Side-chain requirements for an antibody Fv against an archaeal HEPN domain

An arginine near the target's C terminus stood at the centre of the site, a largely helical surface mixing positive charges with hydrophobic side chains. The target was a HEPN domain-containing protein from unclassified Euryarchaeota, possibly one domain of it. All structures were predicted, and every outcome came from comparing computed interfaces rather than from measurement.

Target: MARRKSSLAASEEWFRKARRNLRVANANLDAGFVDVAAFYAQQAAEFALKALQIHRTGQFGRIHDLTRLSRELSAPPRILKLAALVTPAYVAARYPDAGGKITRRLAESMMEAARRIVRWVRRQMV

Starting Fv: VH: EVQLVESGGGLVQPGKSLKLSCEASGFTSSNKGAHWVRQAPGRGLESVAYINSTGNVKKYADAVKGRFTVSRDNAKNLLFLQMNILKSEDTAMYYCARHTDDGEYWGQGTMVTVSS VL: DIQMTQSPSSLPASLGDRVTINCQASQDIGDFVNWYQQKPGKAPKLLIYYDDELADGVPSRFSGSGSGRDSSFTISSLESEDIGSYYCQQDDFGLWTFGPGTKLEIK

Predicted starting complex, target first:
Amino acid sequence: MARRKSSLAASEEWFRKARRNLRVANANLDAGFVDVAAFYAQQAAEFALKALQIHRTGQFGRIHDLTRLSRELSAPPRILKLAALVTPAYVAARYPDAGGKITRRLAESMMEAARRIVRWVRRQMV
Amino acid sequence: EVQLVESGGGLVQPGKSLKLSCEASGFTSSNKGAHWVRQAPGRGLESVAYINSTGNVKKYADAVKGRFTVSRDNAKNLLFLQMNILKSEDTAMYYCARHTDDGEYWGQGTMVTVSS
Amino acid sequence: DIQMTQSPSSLPASLGDRVTINCQASQDIGDFVNWYQQKPGKAPKLLIYYDDELADGVPSRFSGSGSGRDSSFTISSLESEDIGSYYCQQDDFGLWTFGPGTKLEIK
Repeated sequence: MARRKSSLAASEEWFRKARRNLRVANANLDAGFVDVAAFYAQQAAEFALKALQIHRTGQFGRIHDLTRLSRELSAPPRILKLAALVTPAYVAARYPDAGGKITRRLAESMMEAARRIVRWVRRQMV
Repeated sequence: EVQLVESGGGLVQPGKSLKLSCEASGFTSSNKGAHWVRQAPGRGLESVAYINSTGNVKKYADAVKGRFTVSRDNAKNLLFLQMNILKSEDTAMYYCARHTDDGEYWGQGTMVTVSS
Repeated sequence: DIQMTQSPSSLPASLGDRVTINCQASQDIGDFVNWYQQKPGKAPKLLIYYDDELADGVPSRFSGSGSGRDSSFTISSLESEDIGSYYCQQDDFGLWTFGPGTKLEIK
């Protein structure tokens, strides 16, 4: 069944949001705001995965857990690991005293994980 | 290994038509987007057309809109470019390019010369 | 709708030089600028994708960066096999847009 043009446009817009969040993450990492960088890396991964969900199903997703969403999208094991890596950044940003310290090395790893997830999604959408 | 081979180029008079083909080999299950890109002699690269994985989304450069049609046969791993009402400014090497899971591939090109 | 400009259009350089080519989009396109090398008589070859990622098998002397509308491509130490033309390209769904190219010549 062919997808509606409005759902294709929506999926592309969500993917562009993912790209913007990667830029924001990188700018904050460069400025030394490593916890903010990690948060935006998680948001970029989430938005990319939601874009793929819309691309394939035409619907705005009900699944917000990144690992579960990745599994539903048939992501390979390496992408599932990356999704799990970025997930803690959401908790750290929402609850200032929750979670462990976000070091620069951890934020860099989360940023790289988000980049790889965004790249994988883009290749599924072409 | 993935290989792309364009064919169908040649010398043609203005106003006439040509159909280019691009055959992919070494693909196992690639139904991803594809592009036609041209390069006039001594000039830069110019996008001509895009077609998505299913063929239901097609986009064209303004210079060819209404004259060229891109299509695909996914069962045969073929891409096509139907070029109608050819003009001298369409003279170029025409490349096909396709996406895969891990990269993109280009053919070696087929030359189209539009001359009286 | 996106237009790409590229500078310089021609770049004579010596072996071992650090070479930089610049590209600007008509609007902010994020991390989705690719860089291609084309040698005479050959198809283009992808060198850099997503602003700064090396394609497989590409030497580490090639690098890219980007911010907003601006992207750059650098060869840290020019080698003789680097002769050719270089193109930036916007990759934002649908039809690609190429920059006009930079012809790199060794003096």

Binder residues are labelled HC (heavy chain) or LC (light chain) and numbered sequentially along each chain; unlabelled residues belong to the target. Initially, LC Asp91 paired with the central arginine, Arg122, while LC Phe32 and LC Phe93 lay against it and Phe15. The heavy chain held the terminal Val126. Each trial applied script-chosen swaps to the best design so far, the incumbent.

Trial 1 combined HC D102R with LC F32W. HC Asp102 had no stable contact, while LC Phe32 touched Phe15, Arg19 and Arg122. Relative to the starting design, the pair made a better predicted binder and was kept. LC Trp32 lay against Phe15, Val118, Arg119 and Arg122, and LC Tyr50 gained a backbone hydrogen bond with Arg119. HC Arg102 only grazed Arg123, so the larger ring's added coverage seemed the likelier cause.

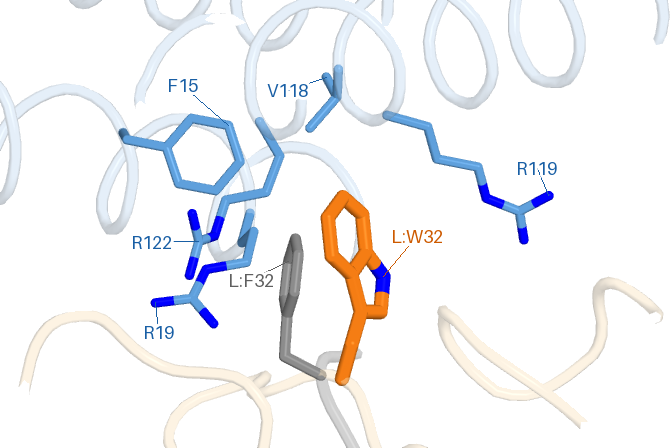
LC F32W beside Phe15, Arg19, Val118, Arg119 and Arg122, with the old side chain gray, the new one orange and target residues blue. Each close-up shows one of several predicted models, with close polar atoms joined by dashes; the text counts only contacts that most of the models share.

Trial 2 introduced LC I29D/D91E/D92S. LC Ile29 had no lasting contact in the incumbent, while LC Asp91 and LC Asp92 formed salt bridges with Arg122 and Arg16, respectively. Given these swaps, the model expected improved binding, and they were carried forward. LC Glu91 kept the bridge, LC Ser92 made a backbone hydrogen bond with Arg122, and LC Asp29 brushed Arg16. The longer acid may have reached Arg122 more comfortably.

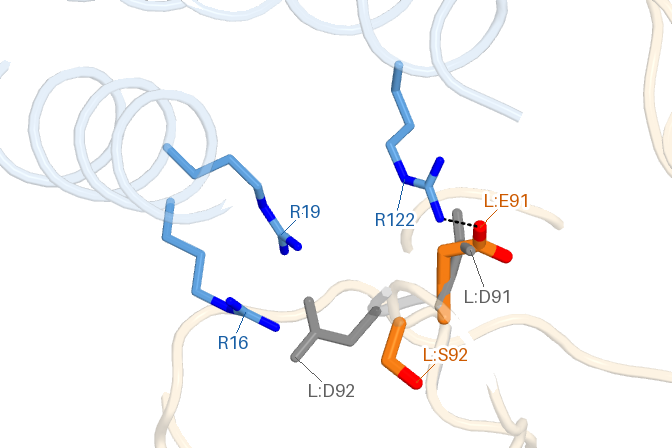
LC D91E/D92S with Arg16, Arg19 and Arg122.

Trial 3 tested LC D31N/F93I/W96Y. LC Asp31 formed a salt bridge with Arg19, LC Phe93 touched Glu12, Phe15, Arg122 and Met125, and LC Trp96 made no consistent contact. Incorporating the swaps was predicted to boost affinity, and this design became the incumbent. LC Asn31 hydrogen-bonded to Arg19, LC Ile93 met Glu12, Arg122 and Val126, and LC Tyr96 stayed uninvolved. Elsewhere, HC Lys32 bonded to the Arg123 backbone, LC Glu53 paired with Arg123, and LC Glu91 settled against Arg122. The compact isoleucine may have let the Fv sit closer to the target's C terminus.

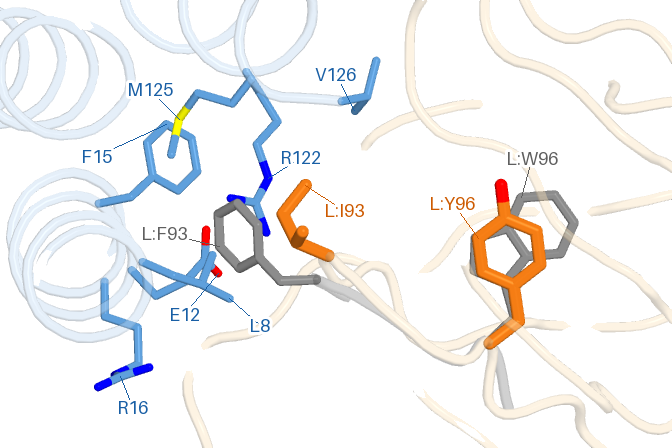
LC F93I/W96Y with Glu12, Phe15, Arg122, Met125 and Val126.

Trial 4 joined HC K32Y to LC N31D/I93G. HC Lys32 had held the Arg123 backbone and Val126, LC Asn31 had bonded to Arg19, and LC Ile93 had touched Glu12, Arg122 and Val126. With these applied, predicted binding was greatly reduced. The complex could not be modelled reliably. Glycine offers no side chain to bury, and disturbing two neighbours of Val126 together plausibly loosened that end.

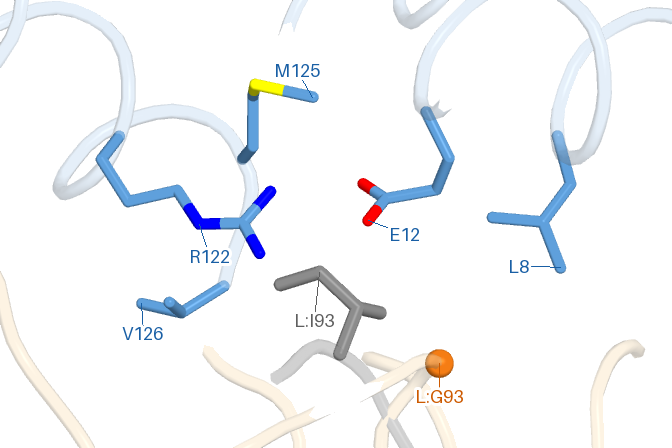
LC I93G, overlaid on the incumbent's pose, with Glu12, Arg122, Met125 and Val126.

Trial 5 made LC N31W/Y50S/S92N. LC Asn31 bonded to Arg19, LC Tyr50 lay along Arg119 and Arg122, and LC Ser92 grazed Arg122. The resulting sequence bound much more loosely in the prediction, with no dependable placement. Serine probably could not replace the ring's cover of the arginines, and tryptophan may have crowded Arg19.

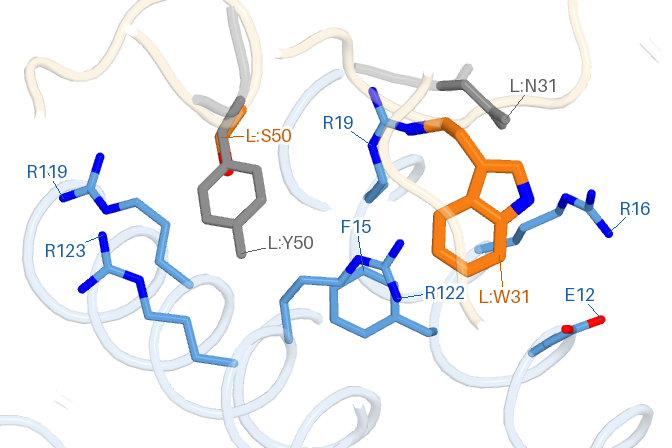
LC N31W/Y50S with Arg19, Arg119 and Arg122.

Trial 6 combined HC N56S with LC N31D/I93F. HC Asn56 skimmed Arg4, LC Asn31 bonded to Arg19, and LC Ile93 touched Glu12, Arg122 and Val126. Relative to the incumbent, this made a poorer predicted binder. HC Ser56 still skimmed Arg4, LC Asp31 bridged Arg16 and Arg19, and LC Phe93 regained Phe15 and Met125 but missed Val126. HC Lys32 lost its bond to Arg123 and LC Glu91 its close packing with Arg122, losses that apparently outweighed the new salt bridges.

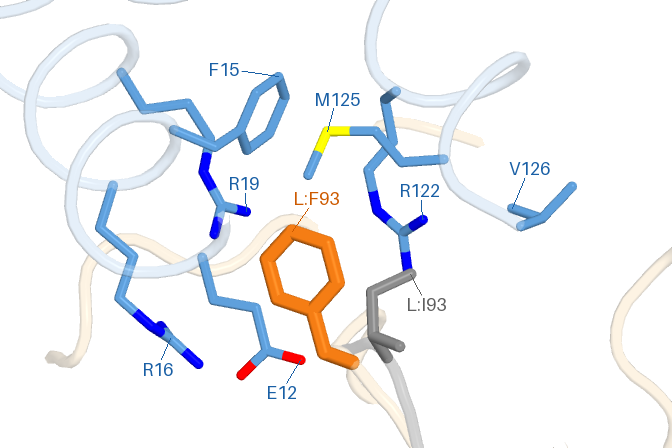
LC I93F with Glu12, Phe15, Arg122, Met125 and Val126.

Trial 7 restored three starting residues through LC N31D/W32F/I93F. Alongside the LC Asn31 and LC Ile93 contacts just described, LC Trp32 had spanned Phe15, Arg19, Val118, Arg119 and Arg122. Given these swaps, the model expected sharply diminished binding. LC Phe32 fell short of Val118, LC Phe93 missed Val126, and HC Lys32 again released Arg123. LC Asp31 made a backbone hydrogen bond with Arg19, and LC Asp51 gained a salt bridge there. The steeper fall than in trial 6 suggested that the smaller ring at LC position 32 was costly.

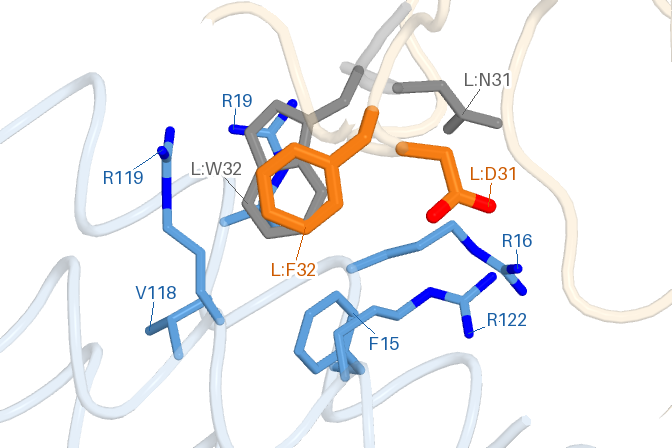
LC N31D/W32F with Phe15, Arg19, Val118, Arg119 and Arg122.

Trial 8 paired HC N56S, at the slight Arg4 contact, with LC W32F/I93F, at the residues reaching Val118 and Val126. Incorporating them was predicted to reduce affinity severely. Both valine contacts disappeared, and HC Ser56 left Arg4. LC Asn31 lost its bond to Arg19, and LC Tyr49 parted from Arg123. Since trial 6 shared HC N56S and LC I93F but fell less, suspicion again rested on LC W32F.

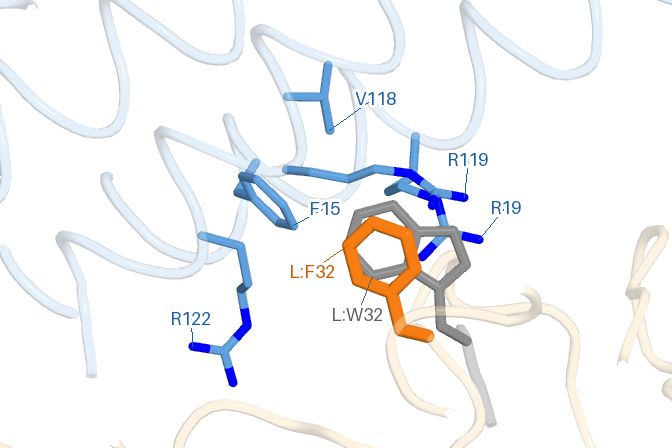
LC W32F with Phe15, Arg19, Val118, Arg119 and Arg122.

Trial 9 tested HC N56Q with LC D28Y/W32E. HC Asn56 brushed Arg4, LC Asp28 paired with Arg23, and LC Trp32 covered the patch around Phe15. With these applied, modelled binding was strongly reduced, and the docking became uncertain. Although glutamate complements arginine in charge, it would cover Phe15 and Val118 poorly.

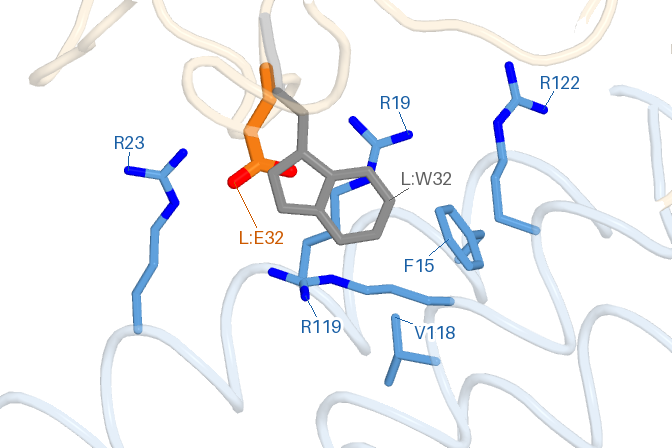
LC W32E with Phe15, Arg19, Val118, Arg119 and Arg122.

Trial 10 introduced LC G30S/N31D/S92T. The LC Gly30 backbone and LC Asn31 both bonded to Arg19, and LC Ser92 lightly touched Arg122. This sequence was predicted to bind more loosely. LC Ser30 kept the backbone bond and added a hydrogen bond to Arg23, LC Asp31 bridged Arg16 and Arg19, and LC Thr92 remained marginal. These contacts did not explain the decline.

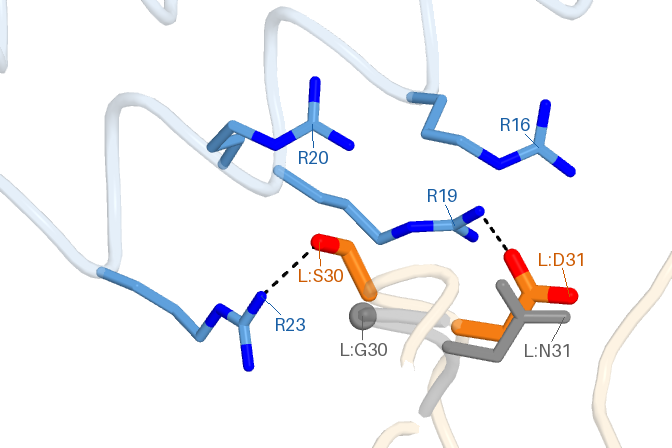
LC G30S/N31D with Arg16, Arg19 and Arg23.

Trial 11 combined HC N56Q with LC S92W, replacing residues that only skimmed Arg4 and Arg122, respectively. Relative to the incumbent, the pair made a far poorer predicted binder, without a trustworthy pose. Little contact had been at stake, so added bulk, most plausibly tryptophan beside Arg122, may have been responsible.

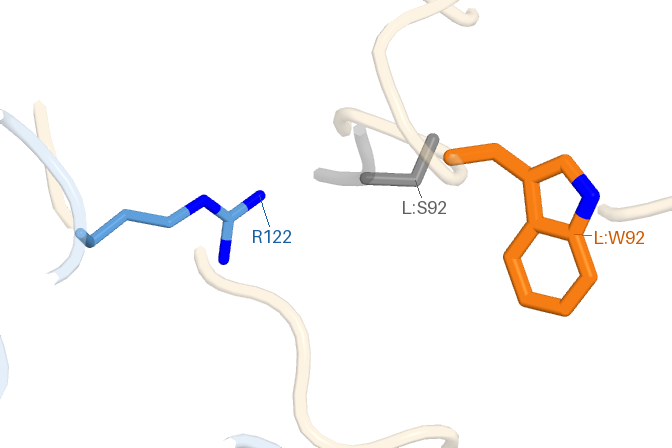
LC S92W with Arg122.

Trial 12 made LC G30N/W32F/I93M. LC Gly30 bonded to Arg19 through its backbone, while LC Trp32 and LC Ile93 flanked Arg122 and reached Val118 and Val126. Given these swaps, the model expected greatly diminished binding and found no reliable arrangement. The smaller ring was again suspect, and flexible methionine may have substituted poorly for branched isoleucine.

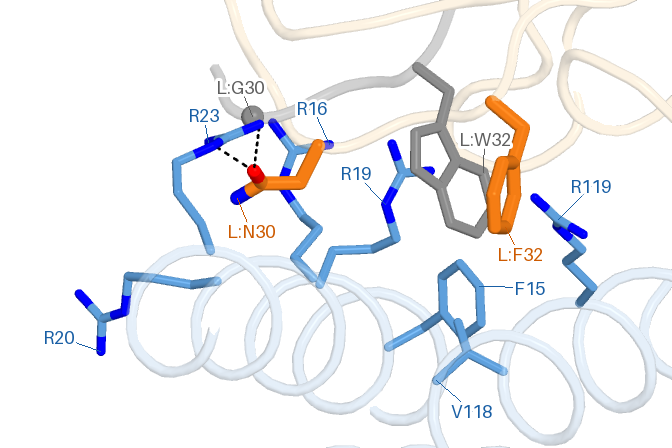
LC G30N/W32F with Phe15, Arg19, Val118 and Arg119.

Trial 13 tested LC N31D/D52S/E91K. LC Asn31 bonded to Arg19, while LC Asp52 and LC Glu91 formed salt bridges with Arg119 and Arg122. Incorporating the swaps was predicted to reduce affinity drastically, and the Fv could not be placed with confidence. Removing both bridging acids and setting a positive charge beside Arg122 probably turned attraction into repulsion.

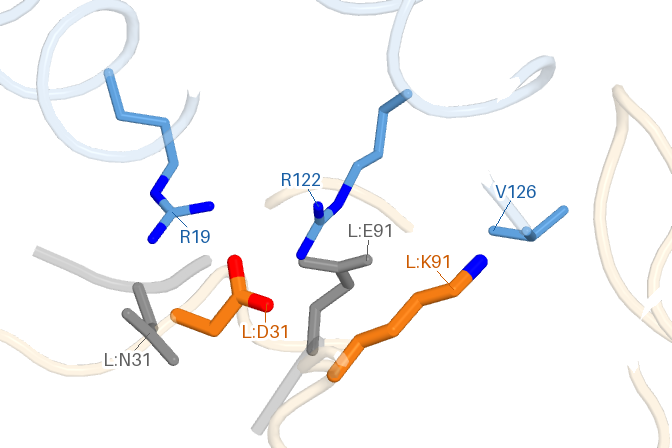
LC N31D/E91K, overlaid on the incumbent's pose, with Arg19, Arg122 and Val126.

Trial 14 introduced LC W32F/E91F/I93F. All three original residues touched Arg122, LC Glu91 through a salt bridge. With these applied, expected binding was greatly reduced, leaving no credible pose. Phenylalanines can stack with arginine, but here they may have crowded it while leaving its charge unpaired.

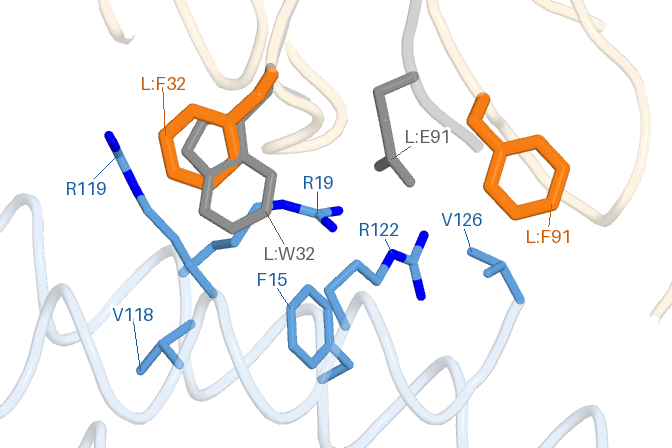
LC W32F/E91F, overlaid on the incumbent's pose, with Phe15, Val118, Arg122 and Val126.

Trial 15 made LC W32Y/D52Q/E53D. LC Trp32 covered the Phe15 and Val118 patch, both acids paired with Arg119, and LC Glu53 also reached Arg123. The sequence bound far more loosely in the model, and its position was unresolved. Neutralising one acid and shortening the other probably weakened the hold on Arg119, while tyrosine offered less surface than tryptophan.

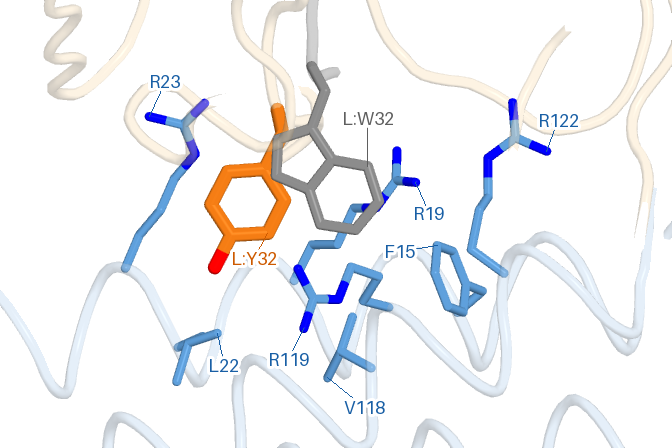
LC W32Y with Phe15, Arg19, Val118, Arg119 and Arg122.

Trial 16 tested LC W32F/E91L, replacing the ring spanning Val118 and Arg122 and the acid paired with Arg122. Relative to the incumbent, this made a much poorer predicted binder, with no dependable geometry. Variants with LC W32F had still docked in trials 7 and 8, suggesting that losing the acid added to the damage.

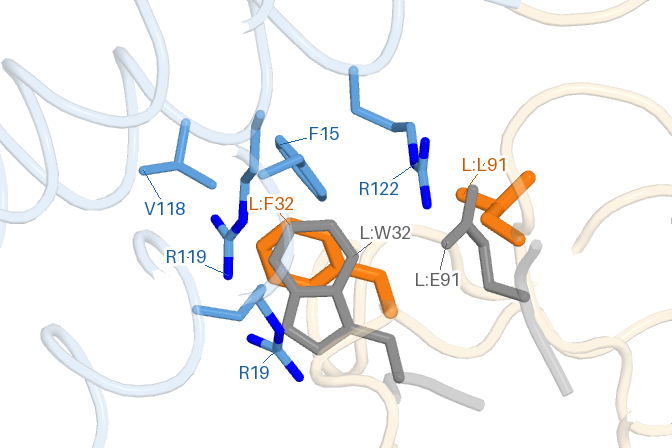
LC W32F/E91L with Phe15, Val118, Arg119 and Arg122.

Trial 17 introduced LC D28S/G30A/Y49V. LC Asp28 paired with Arg23, the LC Gly30 backbone bonded to Arg19, and the framework residue LC Tyr49 rested against Arg123. Given these swaps, the model expected essentially unaltered binding, and the incumbent stayed. LC Ser28 and LC Val49 made no persistent contact, LC Ala30 preserved the backbone bond, and LC Ile93 gained Met125. The lost contacts were probably peripheral, or were offset by that gain.

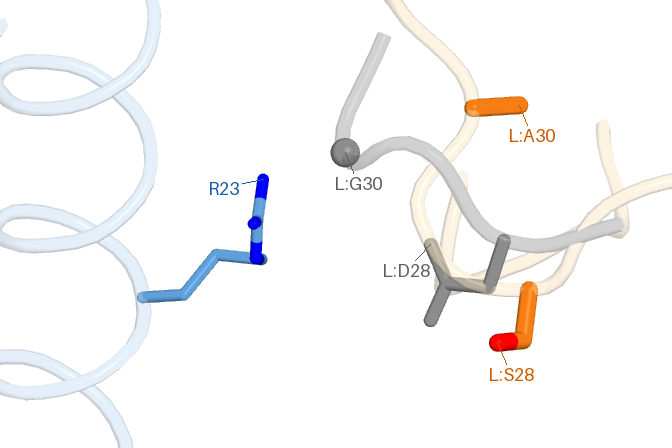
LC D28S/G30A with Arg23.

The best design overall was that of trial 3, carrying HC D102R and LC I29D/D31N/F32W/D91E/D92S/F93I/W96Y. Its interface was confidently modelled, and its predicted binding was far better than at the start.

Final Fv: VH: EVQLVESGGGLVQPGKSLKLSCEASGFTSSNKGAHWVRQAPGRGLESVAYINSTGNVKKYADAVKGRFTVSRDNAKNLLFLQMNILKSEDTAMYYCARHTDRGEYWGQGTMVTVSS VL: DIQMTQSPSSLPASLGDRVTINCQASQDDGNWVNWYQQKPGKAPKLLIYYDDELADGVPSRFSGSGSGRDSSFTISSLESEDIGSYYCQQESIGLYTFGPGTKLEIK

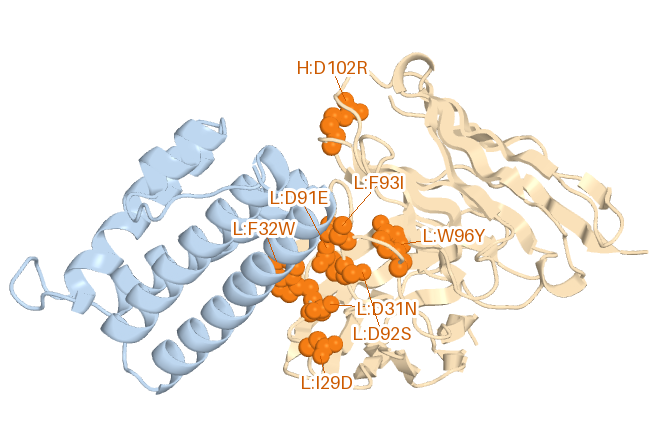
The final complex, with the target pale blue, the binder pale orange and side chains differing from the start as orange spheres.

Because swaps always came in groups, preferences at single positions remained inferences. The predictions favored a light-chain grip around Arg122: tryptophan at LC 32 to cover Phe15, Val118 and the neighbouring arginines, glutamate at LC 91 to pair with the charge, and isoleucine at LC 93 to reach Val126. They also favored keeping LC Tyr50, LC Asp52 and LC Glu53 around Arg119, HC Lys32 at the target's C terminus, a small serine at LC 92, and neutral asparagine at LC 31 facing Arg19. LC 28, 30 and 49 appeared more tolerant. The changes to avoid were a smaller side chain at LC 32, a hydrophobic or positive one at LC 91, and bulk at LC 92 or 93. Even on this arginine-rich surface, extra salt bridges did not ensure better predicted binding, and every variant that returned aspartate to LC 31 fared worse.